Interviewer: The target is an ABM domain-containing protein: MLSSGFYITAELKIKDKDRILETREALQALCKLTLQQEPGCSLFQLHQCQQEPTRLLLWERFDSEQAYHAHFKQPHTQHYLSKDLTEVMQHFVSDIVL

The starting nanobody, numbered sequentially rather than by an antibody scheme, is: QVQLQESGGGLVQAGGSLRLSCTTSGRTSSIFFLSWFRQAPGEEREFVGAIFTMTDKTYYADSVKGRFTISRDNAKNTFYLQMNSLKTEDTAVYYCAALTRGGIYDNSENYKYWGQGTQVTVSS

This is the structural model for those sequences.
Amino acid sequence: MLSSGFYITAELKIKDKDRILETREALQALCKLTLQQEPGCSLFQLHQCQQEPTRLLLWERFDSEQAYHAHFKQPHTQHYLSKDLTEVMQHFVSDIVL
Amino acid sequence: QVQLQESGGGLVQAGGSLRLSCTTSGRTSSIFFLSWFRQAPGEEREFVGAIFTMTDKTYYADSVKGRFTISRDNAKNTFYLQMNSLKTEDTAVYYCAALTRGGIYDNSENYKYWGQGTQVTVSS
């Protein structure tokens, strides 16, 4: 069961349709490293649109806004961003509704 | 993909106030931070302040805390720098900038999109 937290939903687009597999693998690695190495992150999950393969959703939970900012300082995050494989189409912060 | 345009610069006496505006257009839904930087002649570009677009939390350089305030009007795609108690050392070209990929908000190297700048001159 998901608990209250600092949730982010981000829509990503894969920039190059010929690199969909490479991009999925890079993002899967980012998700794994984020969950393993950032104790302030409890959800970091990649979803792919079943009808449009370049359209992705990243669903995240951090303990706080500060933990979210710290995520961007991590070497694994910077490494992924340097590959320039995706762009953020939109994003927003949320929390559970009880 | 993001365009920014500053306005509102000018000449003001020390102790006075001035409000800068920055209009944003293009893919604004991808913006993480909207920020102000400034550059005096012969100096490096200096962080002034930033607003985190998802929560509107604001961050300021120590040199301007308590004197400068950042705010947004999302309906107008505009954010502002309200500068109060101006000092002659605040004289600079002021730039607005947008960070679209996440990153460290007070490091100018992380910003891809910049306005052209607006001059603020504070006279004694």
């Amino acid at each position: 069961m998901l608990s209250s937290g600092f949730y982010i939903t981000a829509e990503l687009k894969i920039k190059d349709k010929d690199r969909i597999l490479e991009t999925r693998e890079a993002l899967q690695a980012l998700c794994k490293l984020t969950l393993q190495q950032e104790p302030g992150c409890s959800l970091f999950q990649l979803h792919q649109c079943q009808q449009e393969p370049t359209r992705l959703l990243l669903w995240e939970r951090f303990d706080s806004e500060q933990a979210y900012h710290a995520h961007f300082k991590q070497p694994h995050t910077q490494h992924y961003l340097s590959k320039d494989l995706t762009e953020v189409m939109q994003h927003f912060v949320s929390d559970i509704v009880l | 993909q993001v365009q920014l345009q500053e306005s509102g610069g000018g000449l003001v006496q020390a102790g006075g106030s001035l409000r800068l505006s920055c209009t944003t257009s293009g893919r604004t839904s991808s913006i993480f931070f909207l920020s102000w930087f400034r550059q005096a002649p012969g100096e490096e570009r200096e962080f002034v302040g930033a607003i985190f677009t998802m929560t509107d939390k604001t961050y300021y350089a120590d040199s301007v805390k308590g004197r400068f305030t950042i705010s947004r009007d999302n309906a107008k795609n505009t954010f502002y720098l309200q500068m109060n108690s101006l000092k002659t050392e605040d004289t600079a070209v002021y730039y607005c900038a947008a960070l679209t990929r996440g990153g460290i908000y007070d490091n100018s190297e992380n910003y891809k999109y910049w306005g052209q700048g607006t001059q603020v001159t504070v006279s004694s």

Designer: All structures and binding effects discussed here are predicted, not measured.

Interviewer: Does mutating the binder's arginine 27 to threonine, serine 30 to asparagine, phenylalanine 52 to lysine and methionine 54 to asparagine impair binding?

Designer: Yes, predicted binding is severely impaired. In the parent, meaning the best design so far, Arg27 forms a salt bridge with target Glu87, Ser30 touches target Val88, and Phe52 and Met54 both lie against target Tyr68. The variant cannot be placed reliably. Losing hydrophobic packing may contribute, but no mutation is isolated.

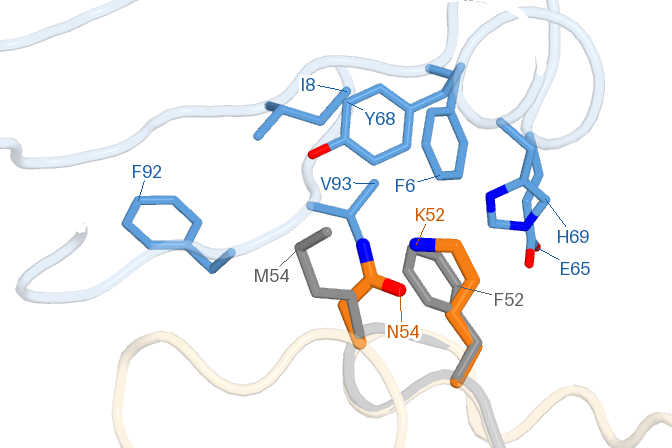
Methionine 54 to asparagine and phenylalanine 52 to lysine, overlaid on the parent's pose near target Glu65, Tyr68 and Phe92, with old side chains gray, new ones orange and target residues blue. The close-ups each come from a single predicted structure, whose polar contacts are dashed; the text counts only contacts that most of the models share.

Interviewer: Will the target be bound less tightly after changing arginine 101 to asparagine?

Designer: No, far more tightly in the prediction, and this becomes the parent. Arg101 pairs with target Asp84 and hydrogen-bonds to the backbone of target Leu81. Asn101 instead bonds to the target backbone at Thr86 and Val88. Its short amide, both donor and acceptor, seems well suited to that strand.

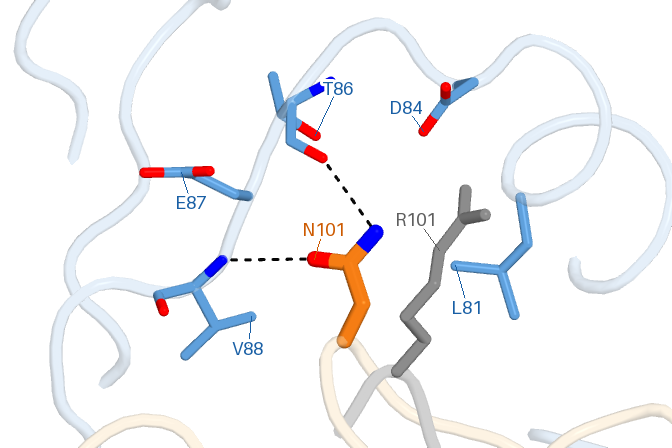
Arginine 101 to asparagine, with target Leu81, Asp84, Thr86 and Val88.

Interviewer: Is the variant with phenylalanine 33 to tyrosine, methionine 54 to alanine, asparagine 101 to arginine and isoleucine 104 to threonine a weaker or stronger partner?

Designer: Much weaker, the prediction suggests, with no dependable pose. It gives up Asn101, shortens Met54, and alters the side chains resting on target His69 and Lys73. Undoing the previous gain probably explains part of the drop.

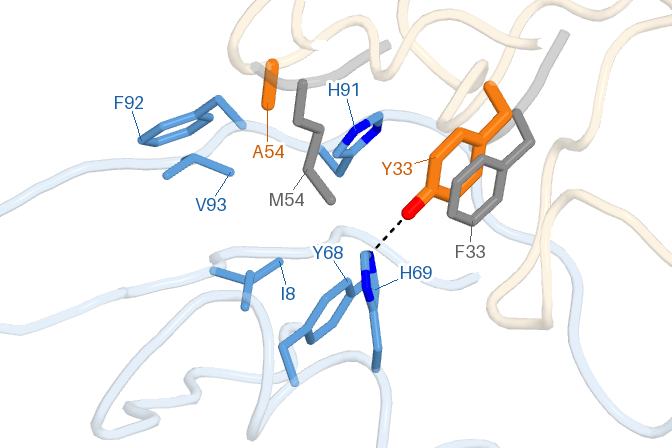
Methionine 54 to alanine and phenylalanine 33 to tyrosine, with target Tyr68, His69 and Phe92.

Interviewer: Does methionine 54 to leucine enhance binding?

Designer: Yes, it enhances predicted binding and is carried forward. Leu54 keeps the packing against target His91, Phe92 and Val93, though it no longer reaches target Ile8 or Tyr68. A less flexible hydrophobic side chain may fit this strand better.

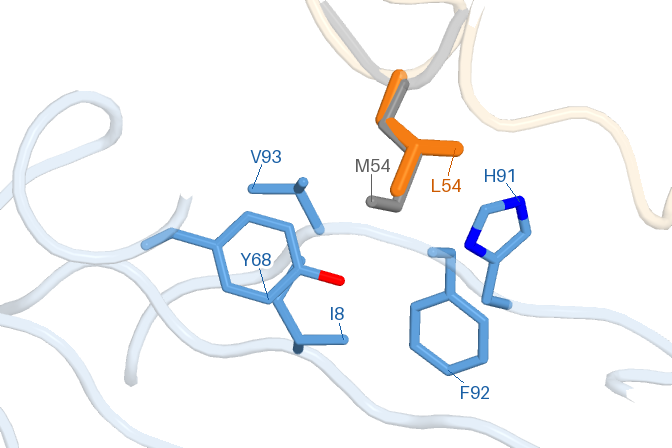
Methionine 54 to leucine, with target His91, Phe92 and Val93.

Interviewer: Following serine 29 to leucine, lysine 57 to serine, asparagine 101 to leucine and isoleucine 104 to arginine, how does the binder compare with the parent?

Designer: It is predicted to bind far worse, in a different pose. Leu101 pairs its backbone with target Val93, and position 104 moves from target Lys73 to Gln90. Leucine cannot reproduce asparagine's side-chain hydrogen bonds, which may help explain the rearrangement.

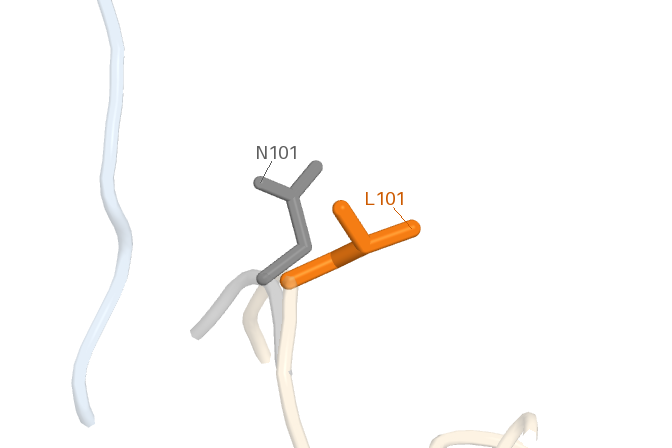
Asparagine 101 to leucine, with the parent overlaid on the new pose.

Interviewer: Might glycine 102 to alanine be expected to make binding poorer?

Designer: Yes, much poorer binding is expected. Gly102 only grazes target Phe72 and Leu81. Alanine presses against that phenylalanine, but the binder's Asn101 loses its bond to target Thr86. Even a methyl group apparently disturbs this loop.

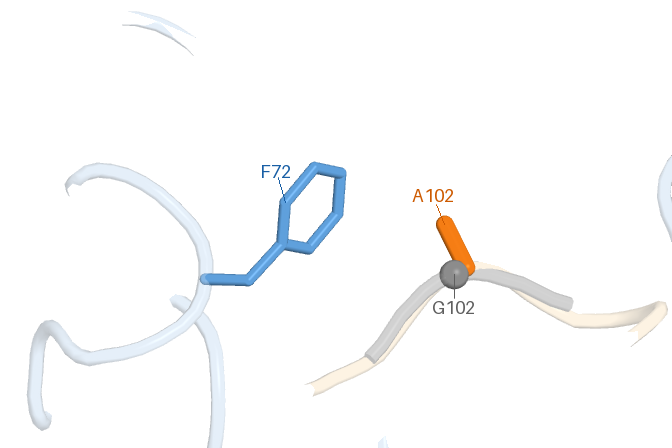
Glycine 102 to alanine, with target Phe72.

Interviewer: Does serine 29 to leucine alone impair binding?

Designer: No, predicted binding is left intact, and the parent stays. A hydrogen bond to the backbone of target Met89 gives way to packing against target Gln90, while binder Phe32 gains contact with target Phe72. These changes may offset each other.

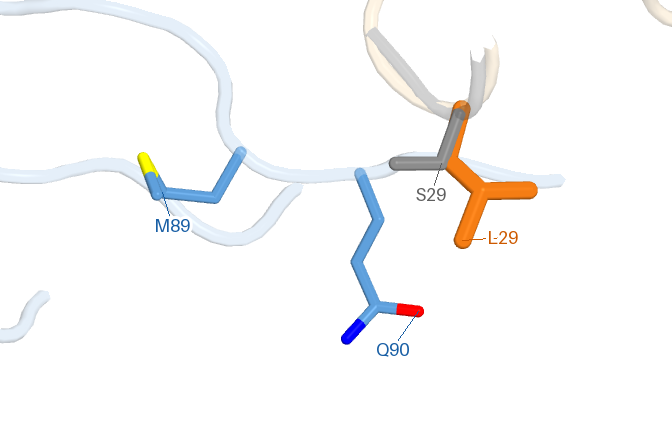
Serine 29 to leucine, with target Met89 and Gln90.

Interviewer: Will binding be less tight after phenylalanine 52 to leucine, leucine 54 to valine, tyrosine 59 to histidine and asparagine 101 to histidine?

Designer: Yes, far less tight by prediction, and no clear pose emerges. The parent's Phe52 and Tyr59 meet target Glu65 and His69, while its Leu54 and Asn101 hold the strand. Disturbing both regions together may be too much.

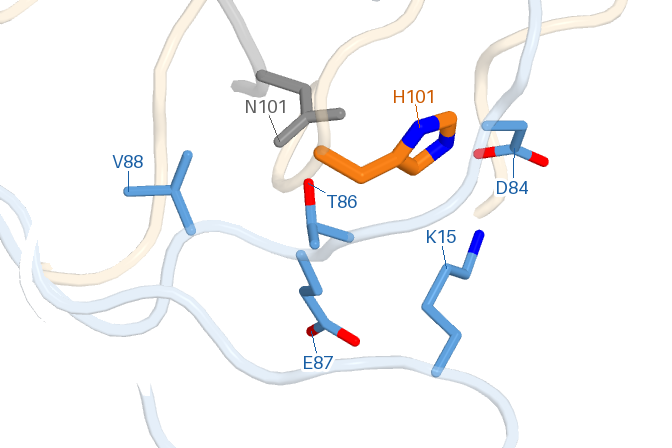
Asparagine 101 to histidine, with target Thr86, Glu87 and Val88.

Interviewer: Do arginine 27 to asparagine, isoleucine 31 to valine, threonine 53 to isoleucine and tyrosine 59 to arginine make a weaker or stronger partner?

Designer: A much weaker one, as modelled. The pose shifts, and none of the four new residues keeps a steady contact. Hydrogen bonds vanish between position 31 and target His91, position 59 and target Glu65 and His69, and Asn101 and target Thr86. No single mutation can be blamed.

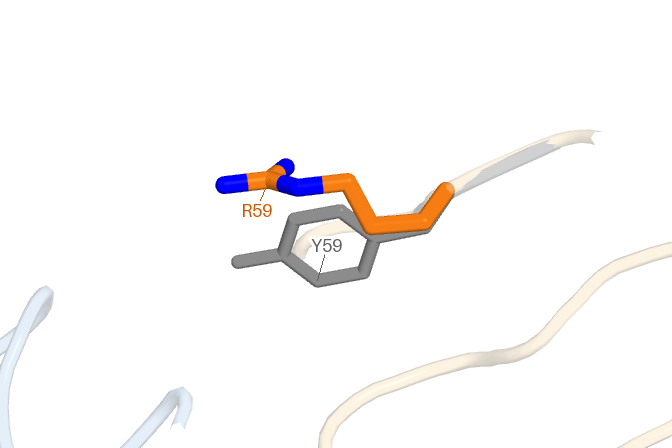
Tyrosine 59 to arginine, with the parent overlaid on the new pose.

Interviewer: Does combining phenylalanine 33 to threonine, threonine 55 to asparagine, glycine 102 to valine and isoleucine 104 to asparagine enhance binding?

Designer: No, it sharply reduces predicted binding and leaves the pose uncertain. The parent's Thr55 hydrogen-bonds to target Glu65, while its Phe33 and Ile104 rest on target His69 and Lys73. Given the alanine result, added bulk at 102 is also a suspect.

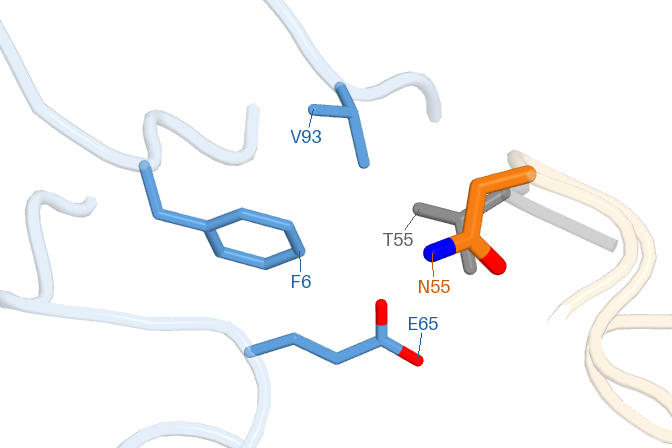
Threonine 55 to asparagine, overlaid on the parent's pose near target Phe6, Glu65 and Val93.

Interviewer: Following lysine 112 to arginine, how does the binder compare?

Designer: It is predicted to bind comparably, so Lys112 stays. Arginine adds a salt bridge to target Asp84 but remains near the like-charged target Lys15, which may limit the benefit.

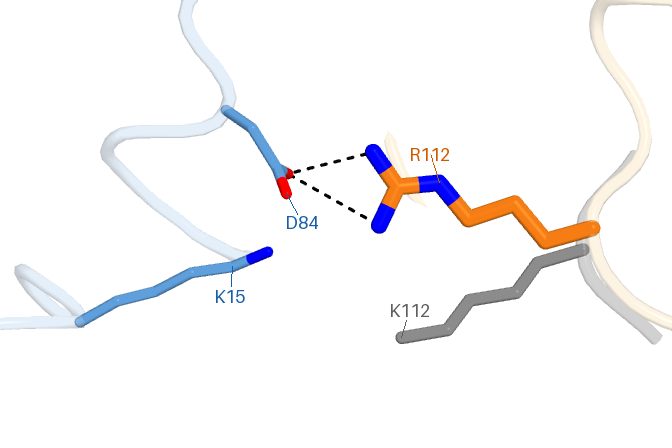
Lysine 112 to arginine, with target Lys15 and Asp84.

Interviewer: Might the asparagine 107 to aspartate variant bind more poorly?

Designer: No, similar binding is expected, and the parent is kept. Neither side chain contacts the target steadily, so the added charge probably has little to act on.

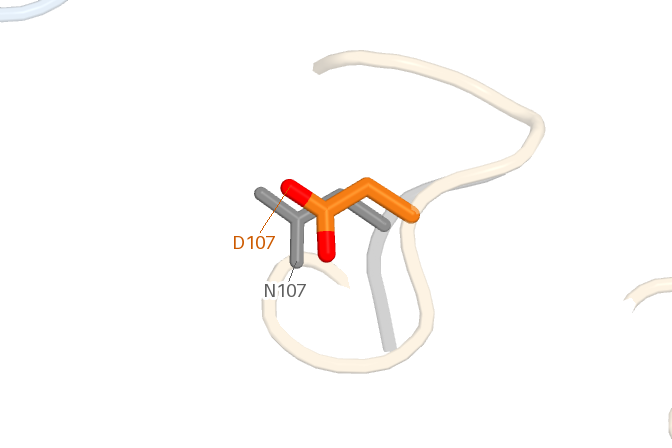
Asparagine 107 to aspartate in the binder.

Interviewer: Do phenylalanine 52 to asparagine, leucine 54 to isoleucine, threonine 55 to lysine and glycine 102 to leucine impair binding?

Designer: Yes, computed binding is badly impaired, with no trustworthy pose. This step replaces the aromatic ring against target Tyr68 and His69 and the hydroxyl bonded to target Glu65. It also reshapes position 54 and may crowd 102. Any of these could contribute.

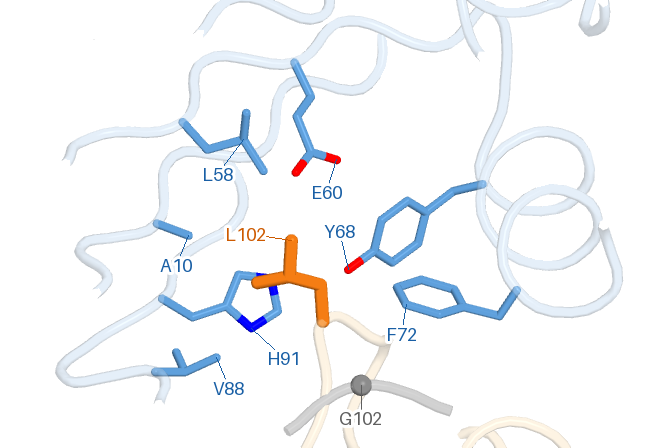
Glycine 102 to leucine, with target Tyr68, Phe72, Val88 and His91.

Interviewer: Will the target be bound less tightly after asparagine 101 to arginine alone?

Designer: Yes, much less tightly, according to the prediction. Arginine bonds to the backbone of target Leu81, giving up the bonds to target Thr86 and Val88 and the packing against target Glu87. This isolated reversal supports the importance of Asn101.

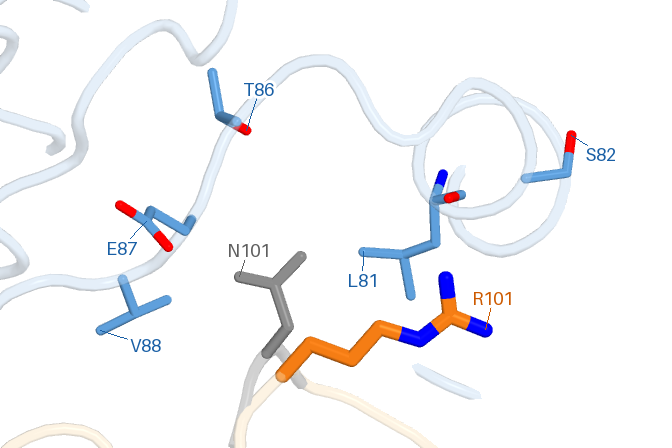
Asparagine 101 to arginine, with target Leu81, Thr86 and Val88.

Interviewer: Is the phenylalanine 33 to leucine variant a weaker or stronger partner?

Designer: Far weaker, it appears from the prediction. Phe33 lies against target His69, whereas leucine finds no lasting contact. Hydrophobicity alone seems insufficient, and the ring's reach and flat face probably matter.

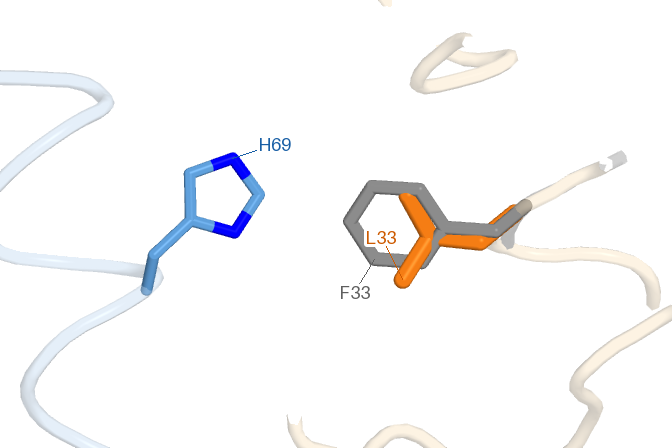
Phenylalanine 33 to leucine, with target His69.

Interviewer: Does combining lysine 57 to serine, tyrosine 105 to proline, glutamate 109 to asparagine and asparagine 110 to glutamine enhance binding?

Designer: Yes, predicted binding improves, and all four enter the parent. Ser57 hydrogen-bonds to target Glu65, where lysine only packs. Gln110 makes a new bond to target Gln78, and binder Lys112 gains a salt bridge with target Asp84. Positions 105 and 109 have no steady contact before or after. The polar contacts may explain the gain, but the credit cannot be divided.

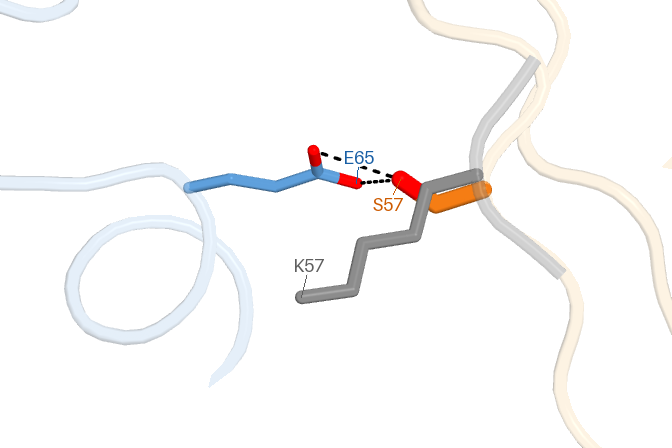
Lysine 57 to serine, with target Glu65.

Interviewer: Following serine 29 to leucine, leucine 54 to isoleucine, serine 57 to arginine and asparagine 101 to leucine, how does the binder compare with that parent?

Designer: Its modelled binding is far worse, and its placement is unclear. It loses the side chains that hydrogen-bond to target Met89, Glu65, Thr86 and Val88. Since Leu29 alone is tolerated in an earlier parent, losing Asn101 is a likelier cause, though it is not isolated here.

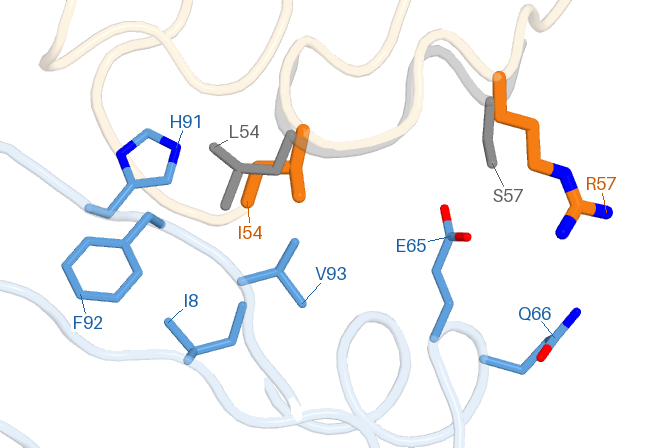
Leucine 54 to isoleucine and serine 57 to arginine, with target Glu65, His91 and Val93.

Interviewer: Might tyrosine 59 to threonine give poorer binding?

Designer: No, binding is expected to be similar, and Tyr59 stays. Threonine loses the hydrogen bonds to target Glu65 and His69. The contacts do not explain why that costs so little.

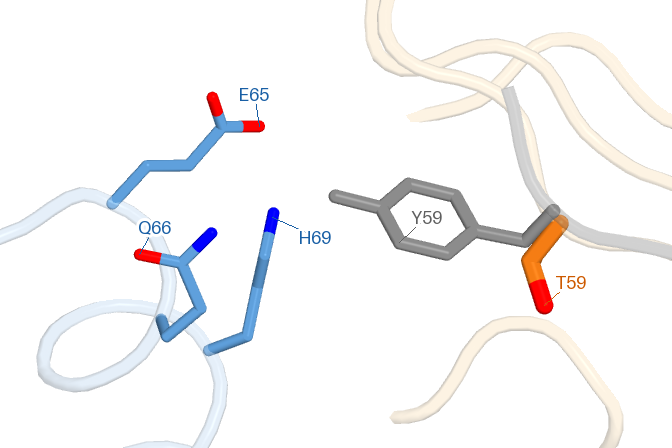
Tyrosine 59 to threonine, with target Glu65 and His69.

Interviewer: Which design is best overall?

Designer: The one carrying Leu54, Ser57, Asn101, Pro105, Asn109 and Gln110, predicted to bind far better than the start: QVQLQESGGGLVQAGGSLRLSCTTSGRTSSIFFLSWFRQAPGEEREFVGAIFTLTDSTYYADSVKGRFTISRDNAKNTFYLQMNSLKTEDTAVYYCAALTNGGIPDNSNQYKYWGQGTQVTVSS

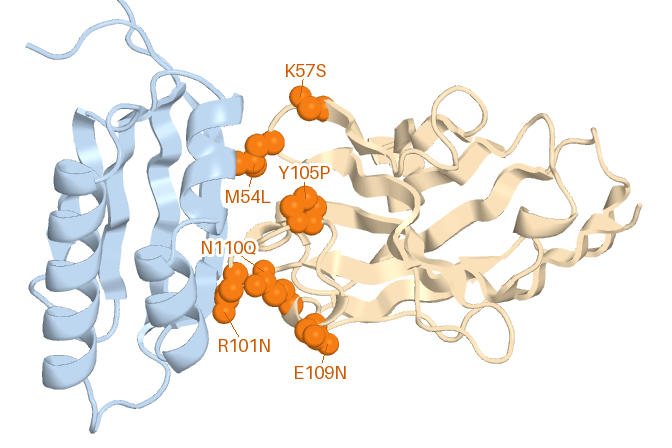
The final complex, with the target pale blue, the binder pale orange and side chains that differ from the start as orange spheres.

Interviewer: What does this target want from a binder?

Designer: Along the target strand from Thr86 to Val93, the predictions favor a short amide at binder position 101 for backbone hydrogen bonds, and leucine at 54 for packing. They also favor glycine at 102 and an aromatic ring at 33 against target His69. Single mutations support each of these.

Evidence for the binder's hydrophobic Phe52 and Ile104 and its hydrogen-bonding Thr55, Ser57 and Gln110 comes only from combined mutations. Binder positions 29, 59, 107 and 112 each tolerate a substitution. The predictions argue against arginine at 101, added bulk at 102, leucine at 33, and replacing several central contacts at once.